Client: The target is inosine-5-monophosphate dehydrogenase from Betaproteobacteria.

Target sequence: MPMRKVGDVIRGQTVVTAARTLSVFEASKKMAQARVGAIMVVEGERLTGLFTERDALNRVLATGLDPTRTTLADVMTTTLQTIDAEQPLGHAMHLMFEGGFRHVPVVKGDRPIGMVSARDALGTEMIAFEQELEQRASITELL

Starting nanobody sequence: QVQLQESGGGLVQPGGSLRLSCAASGTIISLSFMGWYRQAPGKERELVASINESGSANYAESVEGRFTISRDNVKNTLYLQMNSLKPEDTAMYYCRDADRDSWGQGTQVTVSS

The predicted pose of the binder on its target:
Amino acid sequence: MPMRKVGDVIRGQTVVTAARTLSVFEASKKMAQARVGAIMVVEGERLTGLFTERDALNRVLATGLDPTRTTLADVMTTTLQTIDAEQPLGHAMHLMFEGGFRHVPVVKGDRPIGMVSARDALGTEMIAFEQELEQRASITELL
Amino acid sequence: QVQLQESGGGLVQPGGSLRLSCAASGTIISLSFMGWYRQAPGKERELVASINESGSANYAESVEGRFTISRDNVKNTLYLQMNSLKPEDTAMYYCRDADRDSWGQGTQVTVSS
Repeated sequence: MPMRKVGDVIRGQTVVTAARTLSVFEASKKMAQARVGAIMVVEGERLTGLFTERDALNRVLATGLDPTRTTLADVMTTTLQTIDAEQPLGHAMHLMFEGGFRHVPVVKGDRPIGMVSARDALGTEMIAFEQELEQRASITELL
Repeated sequence: QVQLQESGGGLVQPGGSLRLSCAASGTIISLSFMGWYRQAPGKERELVASINESGSANYAESVEGRFTISRDNVKNTLYLQMNSLKPEDTAMYYCRDADRDSWGQGTQVTVSS
């Protein structure tokens, strides 16, 4: 079985980004409409931060900040682990497991080109596992 | 395990100043979303100030212009400089790491003439 790459998981993704001056409220609406658990914060084309559903819960709602008056710059995570498209998916999963986070931005240089989530990574591995089981079942039937 | 320990509270006259400190272990405050909260008797705990990794700070309206949140990354210590203190600032003040939902034990600030 060939090892799956990060590029395979993100193929065809729409890259969802926001400026650092966007409000948490507007960013949350954009995330909900795009059905993503995290939004990448950029200056021009350069990735500068990440804002996740977990950040929205912990840094905004549970902290008691007003989402309409709080900008992404105020609450975004700025110390990021990133990955490139040529690296194995297993490496992205390792970063998320060891770091306790659920999203890894995929970059080319400083430019975001996609994002791997723990849910997407798990779903991809489950599909590969099911295909292996089907292949093994087919071999058993020939015997 | 995260541990946060506040200090620097006390009794002060209206118009006075105090600097609160929060010494942290088990977490790196320069990589965390940190905040100060306060709770007066009979009231709900409220956010006073917060600061993210890049140093962007937010303040409650009631303290803006009078209080300053800051940190010393070498000492791994969060600060709250409180100037122009008023009787309504009397409360127990708590340090919090929002990313780990960890709280200190609190330090009492009493502003009384």

Consultant: All structures and substitution effects discussed here are inferred from computational predictions, not measured.

Client: The first candidate is E53R in CDR2, numbering each chain sequentially. The binder's E53 forms a salt bridge with target R59. What does reversing the charge do?

Consultant: It is strongly disfavored by the calculation, so the starting design remains the reference, the best design so far and the basis for the next candidate. No reliable bound arrangement emerges. A likely reason is that arginine puts a positive charge beside target R59, turning attraction into repulsion.

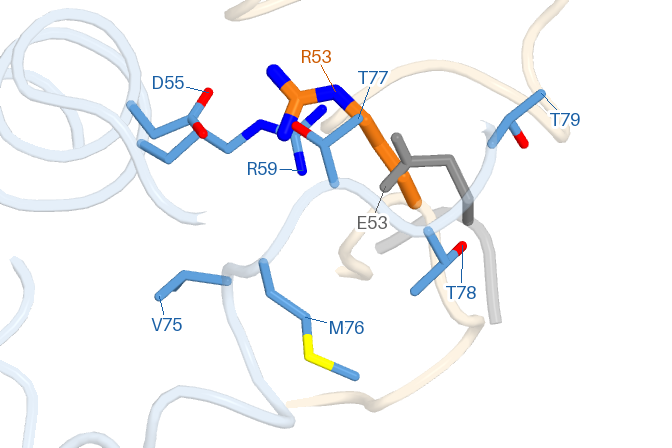
E53R overlaid on the reference pose near target R59 and T77, with the old side chain gray, the new one orange and target residues blue. In every panel, a dashed line is a polar contact in that particular model; the discussion ignores those that don't recur across predictions.

Client: What about F33M in CDR1? The phenylalanine rests against target R59 and V75.

Consultant: The calculation heavily disfavors it and cannot place the binder with confidence. Methionine is hydrophobic too, but its flexible chain may be a poor substitute for a flat ring lying against arginine and valine.

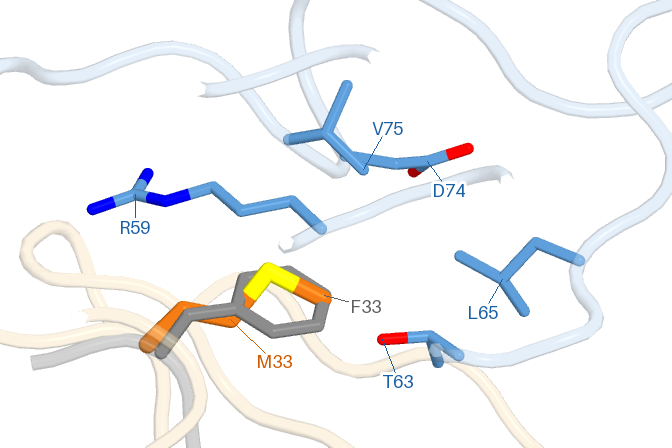
F33M beside target R59, L65 and V75.

Client: And S56R/D99S? S56 in CDR2 hydrogen-bonds to target D74, while D99 in CDR3 makes a salt bridge with target R59 and lies near the like-charged target D55.

Consultant: This pair is also strongly disfavored, and its binding geometry is uncertain. Losing the salt bridge could be responsible, as could fitting a long arginine into a serine's space. The two effects cannot be separated.

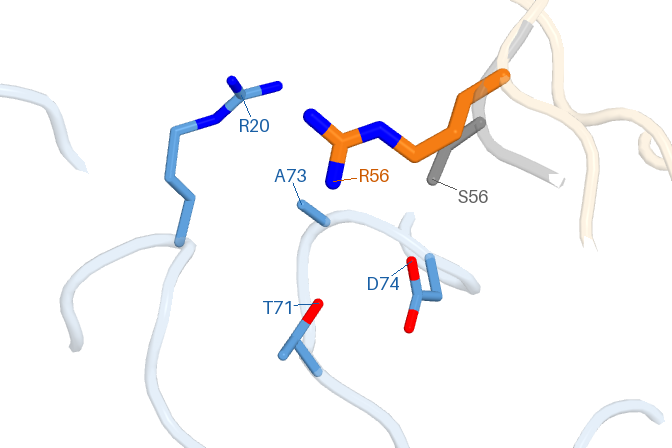
S56R, one substitution of the pair, near target A73 and D74.

Client: How does A98V fare? This CDR3 alanine only grazes target N58 and T63.

Consultant: It is favored by the calculation and becomes the reference. Valine makes light contact with those residues and with target R59. Elsewhere, binder N52 gains a hydrogen bond to the backbone of target M76, while target T63 loses its hydrogen bonds with binder Y37 and R96 and its packing with binder L47. The branched side chain may shift the binder toward the target's M76 loop, since its own contacts explain little.

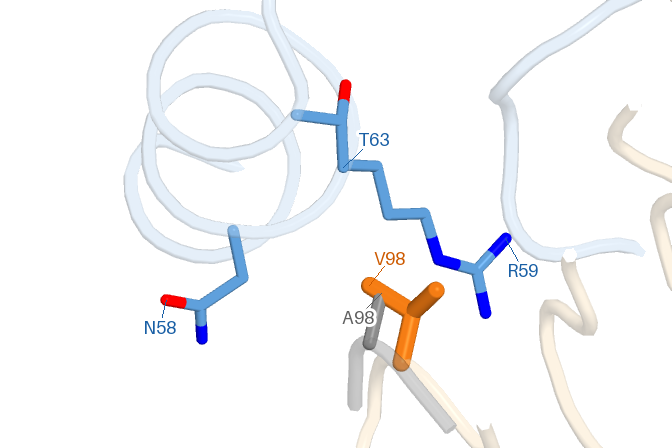
A98V alongside target N58, R59 and T63.

Client: With V98 carried forward, what does L31R do? The CDR1 leucine sits against target T79.

Consultant: The calculation is essentially indifferent, and the reference keeps leucine. Arginine only brushes T79, which suggests that close packing here contributes little.

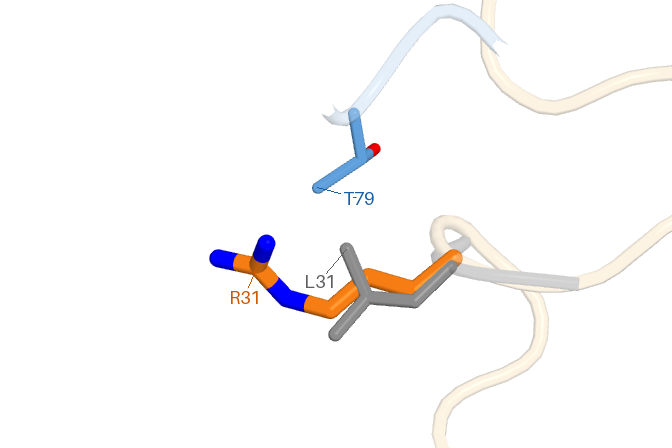
L31R next to target T79.

Client: What of S56F? In the current reference, this serine has just marginal contact with target A73 and D74.

Consultant: It is disfavored by a wide margin. The ring does settle against target A73, binder E53 gains packing with target T79, and binder S54 gains a hydrogen bond to target T78. Those gains do not explain the result, though a bulky ring may be hard to accommodate here. Added contacts need not improve a design.

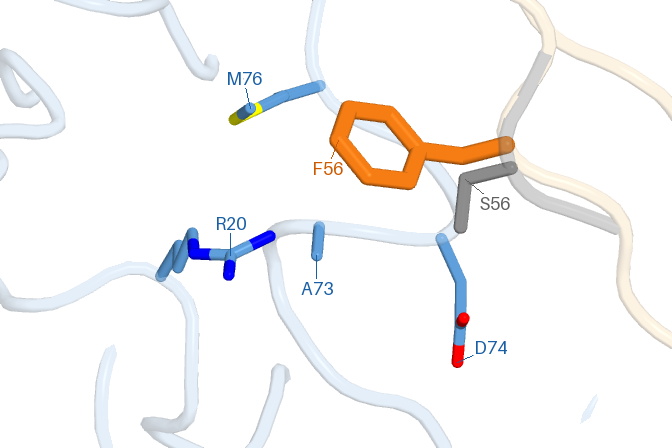
S56F among target R20, A73, D74 and M76.

Client: F33Y adds a hydroxyl to the ring that meets target R59 and V75. How is that received?

Consultant: The calculation strongly disfavors it, and yields no dependable pose. Aromatic character alone is evidently insufficient. The hydroxyl may crowd the site or lose contact with water without finding a hydrogen-bond partner.

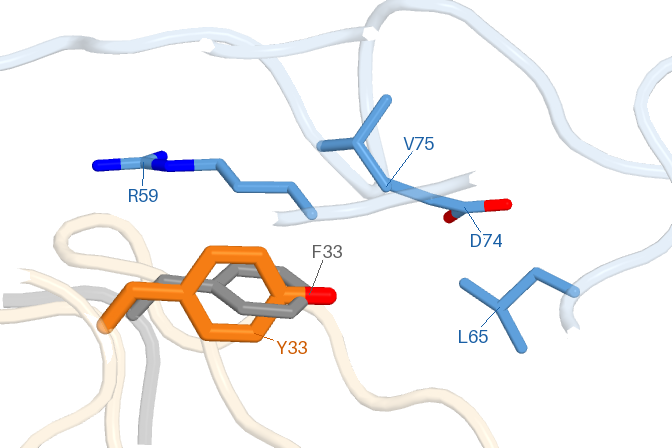
F33Y with target R59, L65, D74 and V75.

Client: And F33L, at that same contact with target R59 and V75?

Consultant: Leucine is sharply disfavored too, leaving the binder's placement unresolved. It is nonpolar but shorter and branched, so it probably cannot reproduce the broad, flat face of phenylalanine.

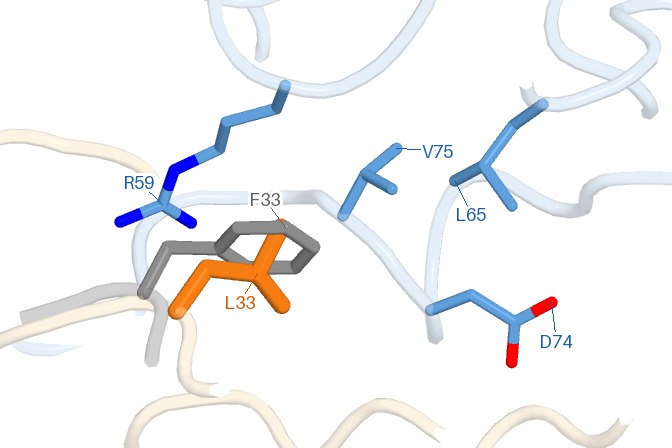
F33L near target R59 and V75.

Client: What happens with S54G in CDR2? The serine nestles against target T78 and hydrogen-bonds to it through its own backbone.

Consultant: The calculation favors this candidate, making it the new reference. Glycine gives up the packing but keeps the backbone hydrogen bond. Its greater backbone freedom may let CDR2 lie along the target loop with less strain, although the contacts alone do not establish that.

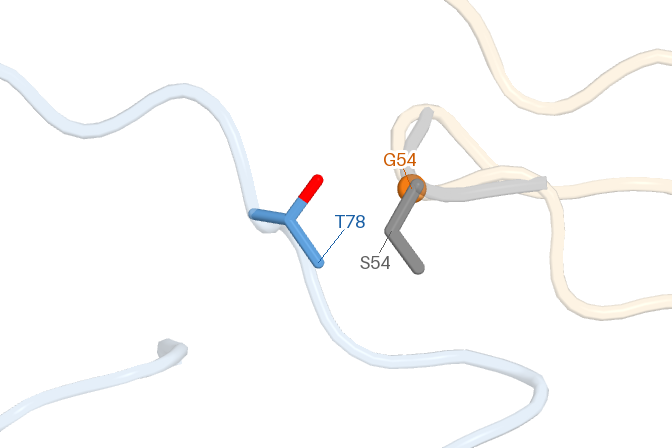
S54G beside target T78.

Client: Building on G54 and V98, what about S30H/F33W in CDR1? S30 skims target T79, and F33 still lies against target R59 and V75.

Consultant: The pair is heavily disfavored, with no trustworthy picture of the complex. An oversized tryptophan is a plausible cause, given how sensitive position 33 is, but the histidine could also contribute.

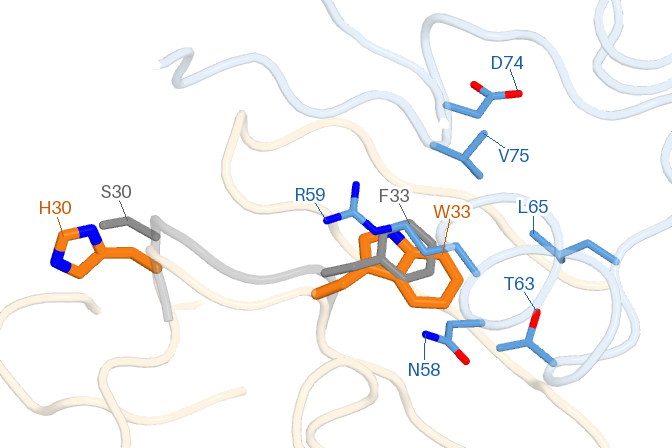
S30H/F33W, with target residues including R59, T63 and V75.

Client: D99F replaces the aspartate that pairs with target R59. What is the prediction?

Consultant: It is strongly disfavored by the calculation, and the binder finds no convincing position. A ring can stack on arginine, but here it apparently cannot stand in for a small, negatively charged partner.

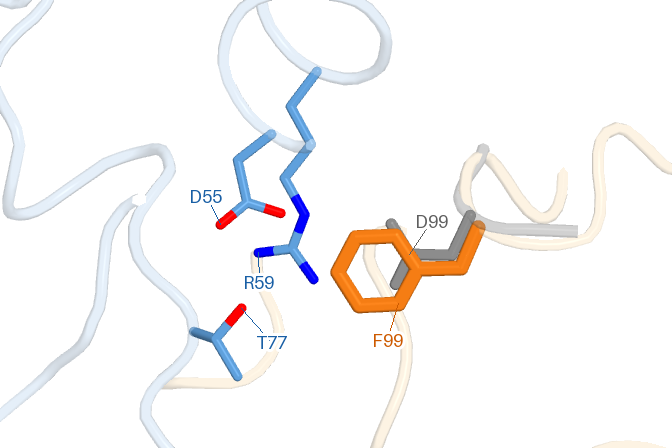
D99F superimposed on the reference pose near target D55, R59 and T77.

Client: How about L31D/R96Y? L31 leans on target T79, and R96 in CDR3 now has only faint contact with target T63.

Consultant: This combination is disfavored, though less severely. Aspartate scarcely reaches T79, and tyrosine makes no consistent contact with the target. Both substitutions make the binder's net charge more negative, which might matter, but the contacts offer no clear cause.

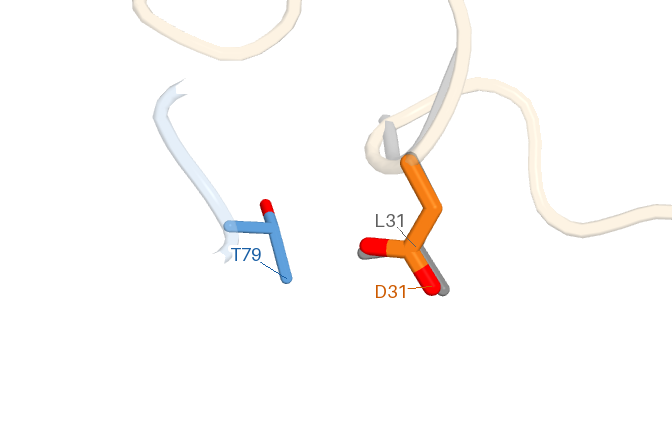
L31D, one substitution of the pair, next to target T79.

Client: Suppose F33Y is made in the reference that now carries G54. The phenylalanine's partners are still target R59 and V75.

Consultant: Again the calculation strongly disfavors it. This time there is a pose to inspect: tyrosine keeps both packing partners, while binder framework residue N58 trades its hydrogen bond to target D74 for simple packing. The hydroxyl may disturb the neighboring polar contacts, though that modest change hardly accounts for so large a penalty.

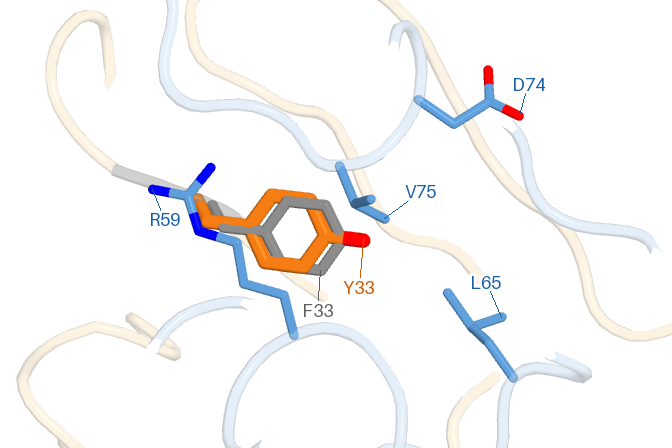
F33Y in the G54 background, with target R59, D74 and V75.

Client: What does R96A/D99E do? R96 lightly contacts target T63, and D99 holds the salt bridge to target R59.

Consultant: It is disfavored, so the reference stands. Alanine has no persistent target contact. Glutamate keeps the salt bridge and lies against R59, but comes near the negative target D55. Binder S56 switches its hydrogen bond from target D74 to the backbone of target A73, binder N58 gains packing with target L65, and binder E53 loses packing with target T77. The longer acid may nudge the interface out of place, or the loss of R96 may be the cost.

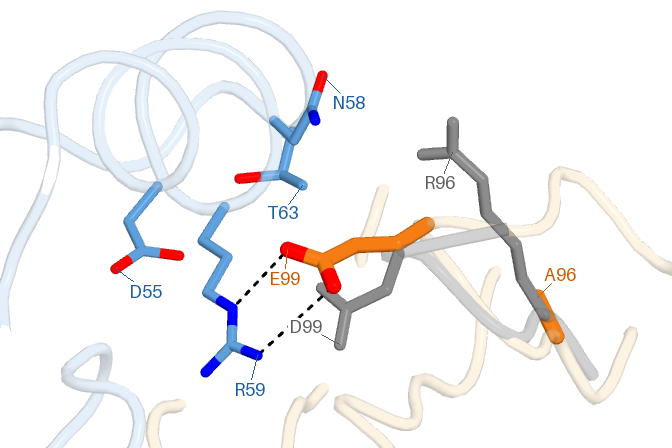
R96A/D99E near target D55, N58, R59 and T63.

Client: And S56N? In this reference, the serine hydrogen-bonds to target D74.

Consultant: The result is about neutral, and serine stays. Asparagine rests against target A73 in place of making that bond. This suggests that the bond is dispensable and that the position accepts a modest polar side chain far more readily than a large ring.

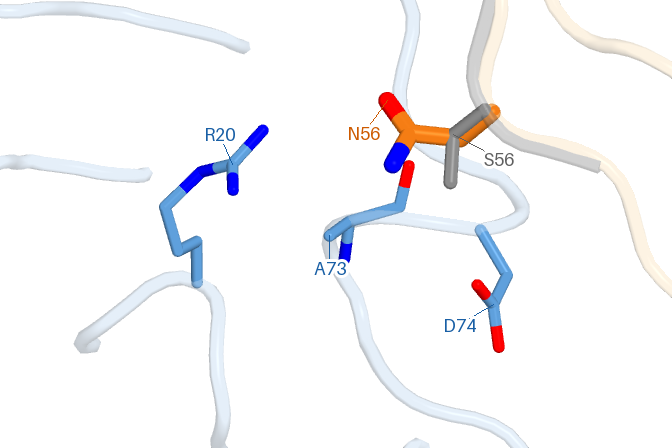
S56N beside target R20, A73 and D74.

Client: What about D99Y, again at the salt bridge with target R59?

Consultant: The calculation disfavors it heavily and gives no credible docking arrangement. As with phenylalanine, the likely trouble is lost charge together with added bulk, which a hydroxyl does not remedy.

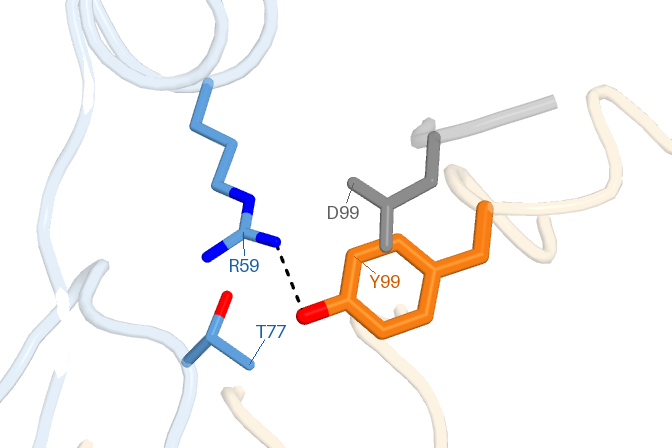
D99Y near target R59 and T77.

Client: How does S30R/E53R compare? S30 just reaches target T79, while E53 pairs with target R59 and sits against target T77.

Consultant: It is strongly disfavored, with the binding mode left undefined. E53R alone behaves this way in the starting design, so repulsion from target R59 may be explanation enough. The effect of S30R itself is unknown.

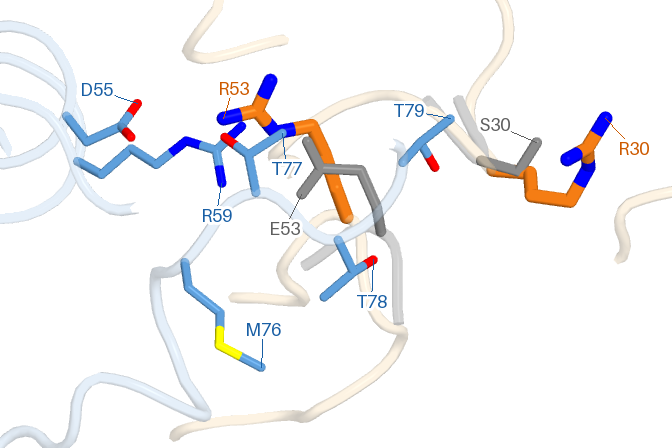
S30R/E53R laid over the reference pose, with target R59, T77 and T79.

Client: And S32T/E53D? S32 in CDR1 has no stable target contact, and E53 has that same salt bridge to target R59 and packing with target T77.

Consultant: This pair is favored by the calculation and becomes the reference. T32 still makes no lasting target contact. D53 gives up the salt bridge, fits against target T77 and T78, and hydrogen-bonds to the backbones and side chains of target T78 and T79. Binder S56 moves its hydrogen bond from target D74 to the backbone of target A73, and binder D99 comes near target D55. The shorter acid plausibly suits the loop's backbone amides and threonine hydroxyls, though T32 might also help by shaping CDR1.

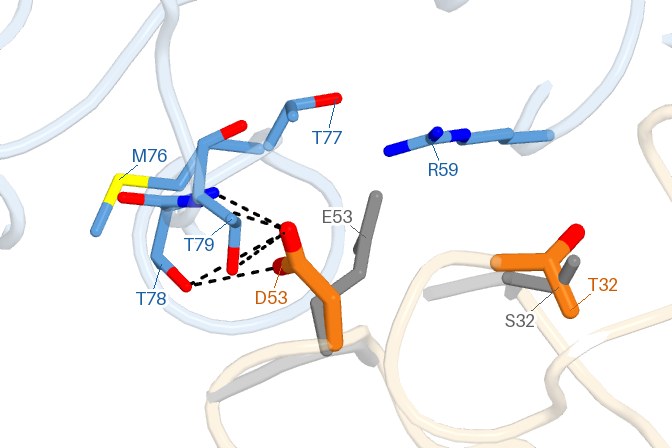
S32T/E53D with target R59, T77, T78 and T79.

Client: Which design is best overall?

Consultant: The one carrying S32T/E53D/S54G/A98V. The calculation strongly favors it over the start, and its interface is predicted with confidence.

Final sequence: QVQLQESGGGLVQPGGSLRLSCAASGTIISLTFMGWYRQAPGKERELVASINDGGSANYAESVEGRFTISRDNVKNTLYLQMNSLKPEDTAMYYCRDVDRDSWGQGTQVTVSS

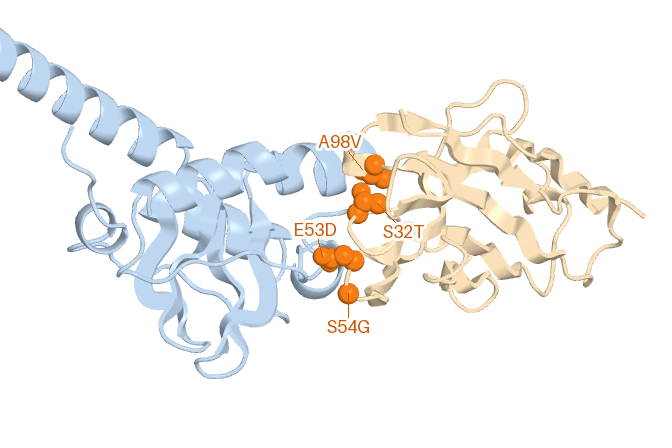
The whole final complex, with the target pale blue, the binder pale orange and side chains that differ from the start as orange spheres.

Client: What does this target want from a binder?

Consultant: The predictions favor two partners for target R59: phenylalanine at binder position 33, which also covers target V75, and aspartate at 99 for the salt bridge, despite the nearby target D55.

They also favor a compact, polar CDR2 along the target stretch from A73 to T79. Binder N52 hydrogen-bonds to the backbone of target A73 and M76, and binder D53, favored together with T32, engages the threonine loop. Glycine suits position 54, and serine or asparagine suits 56. In the framework, N58 bonds to target D74 and L47 meets target L65, though neither is varied. Valine is preferred over alanine at 98, while 31 accepts leucine or arginine.

The predictions argue against replacing F33, even with a close relative, and against arginine at 53, phenylalanine at 56 or an aromatic ring in place of the acid at 99.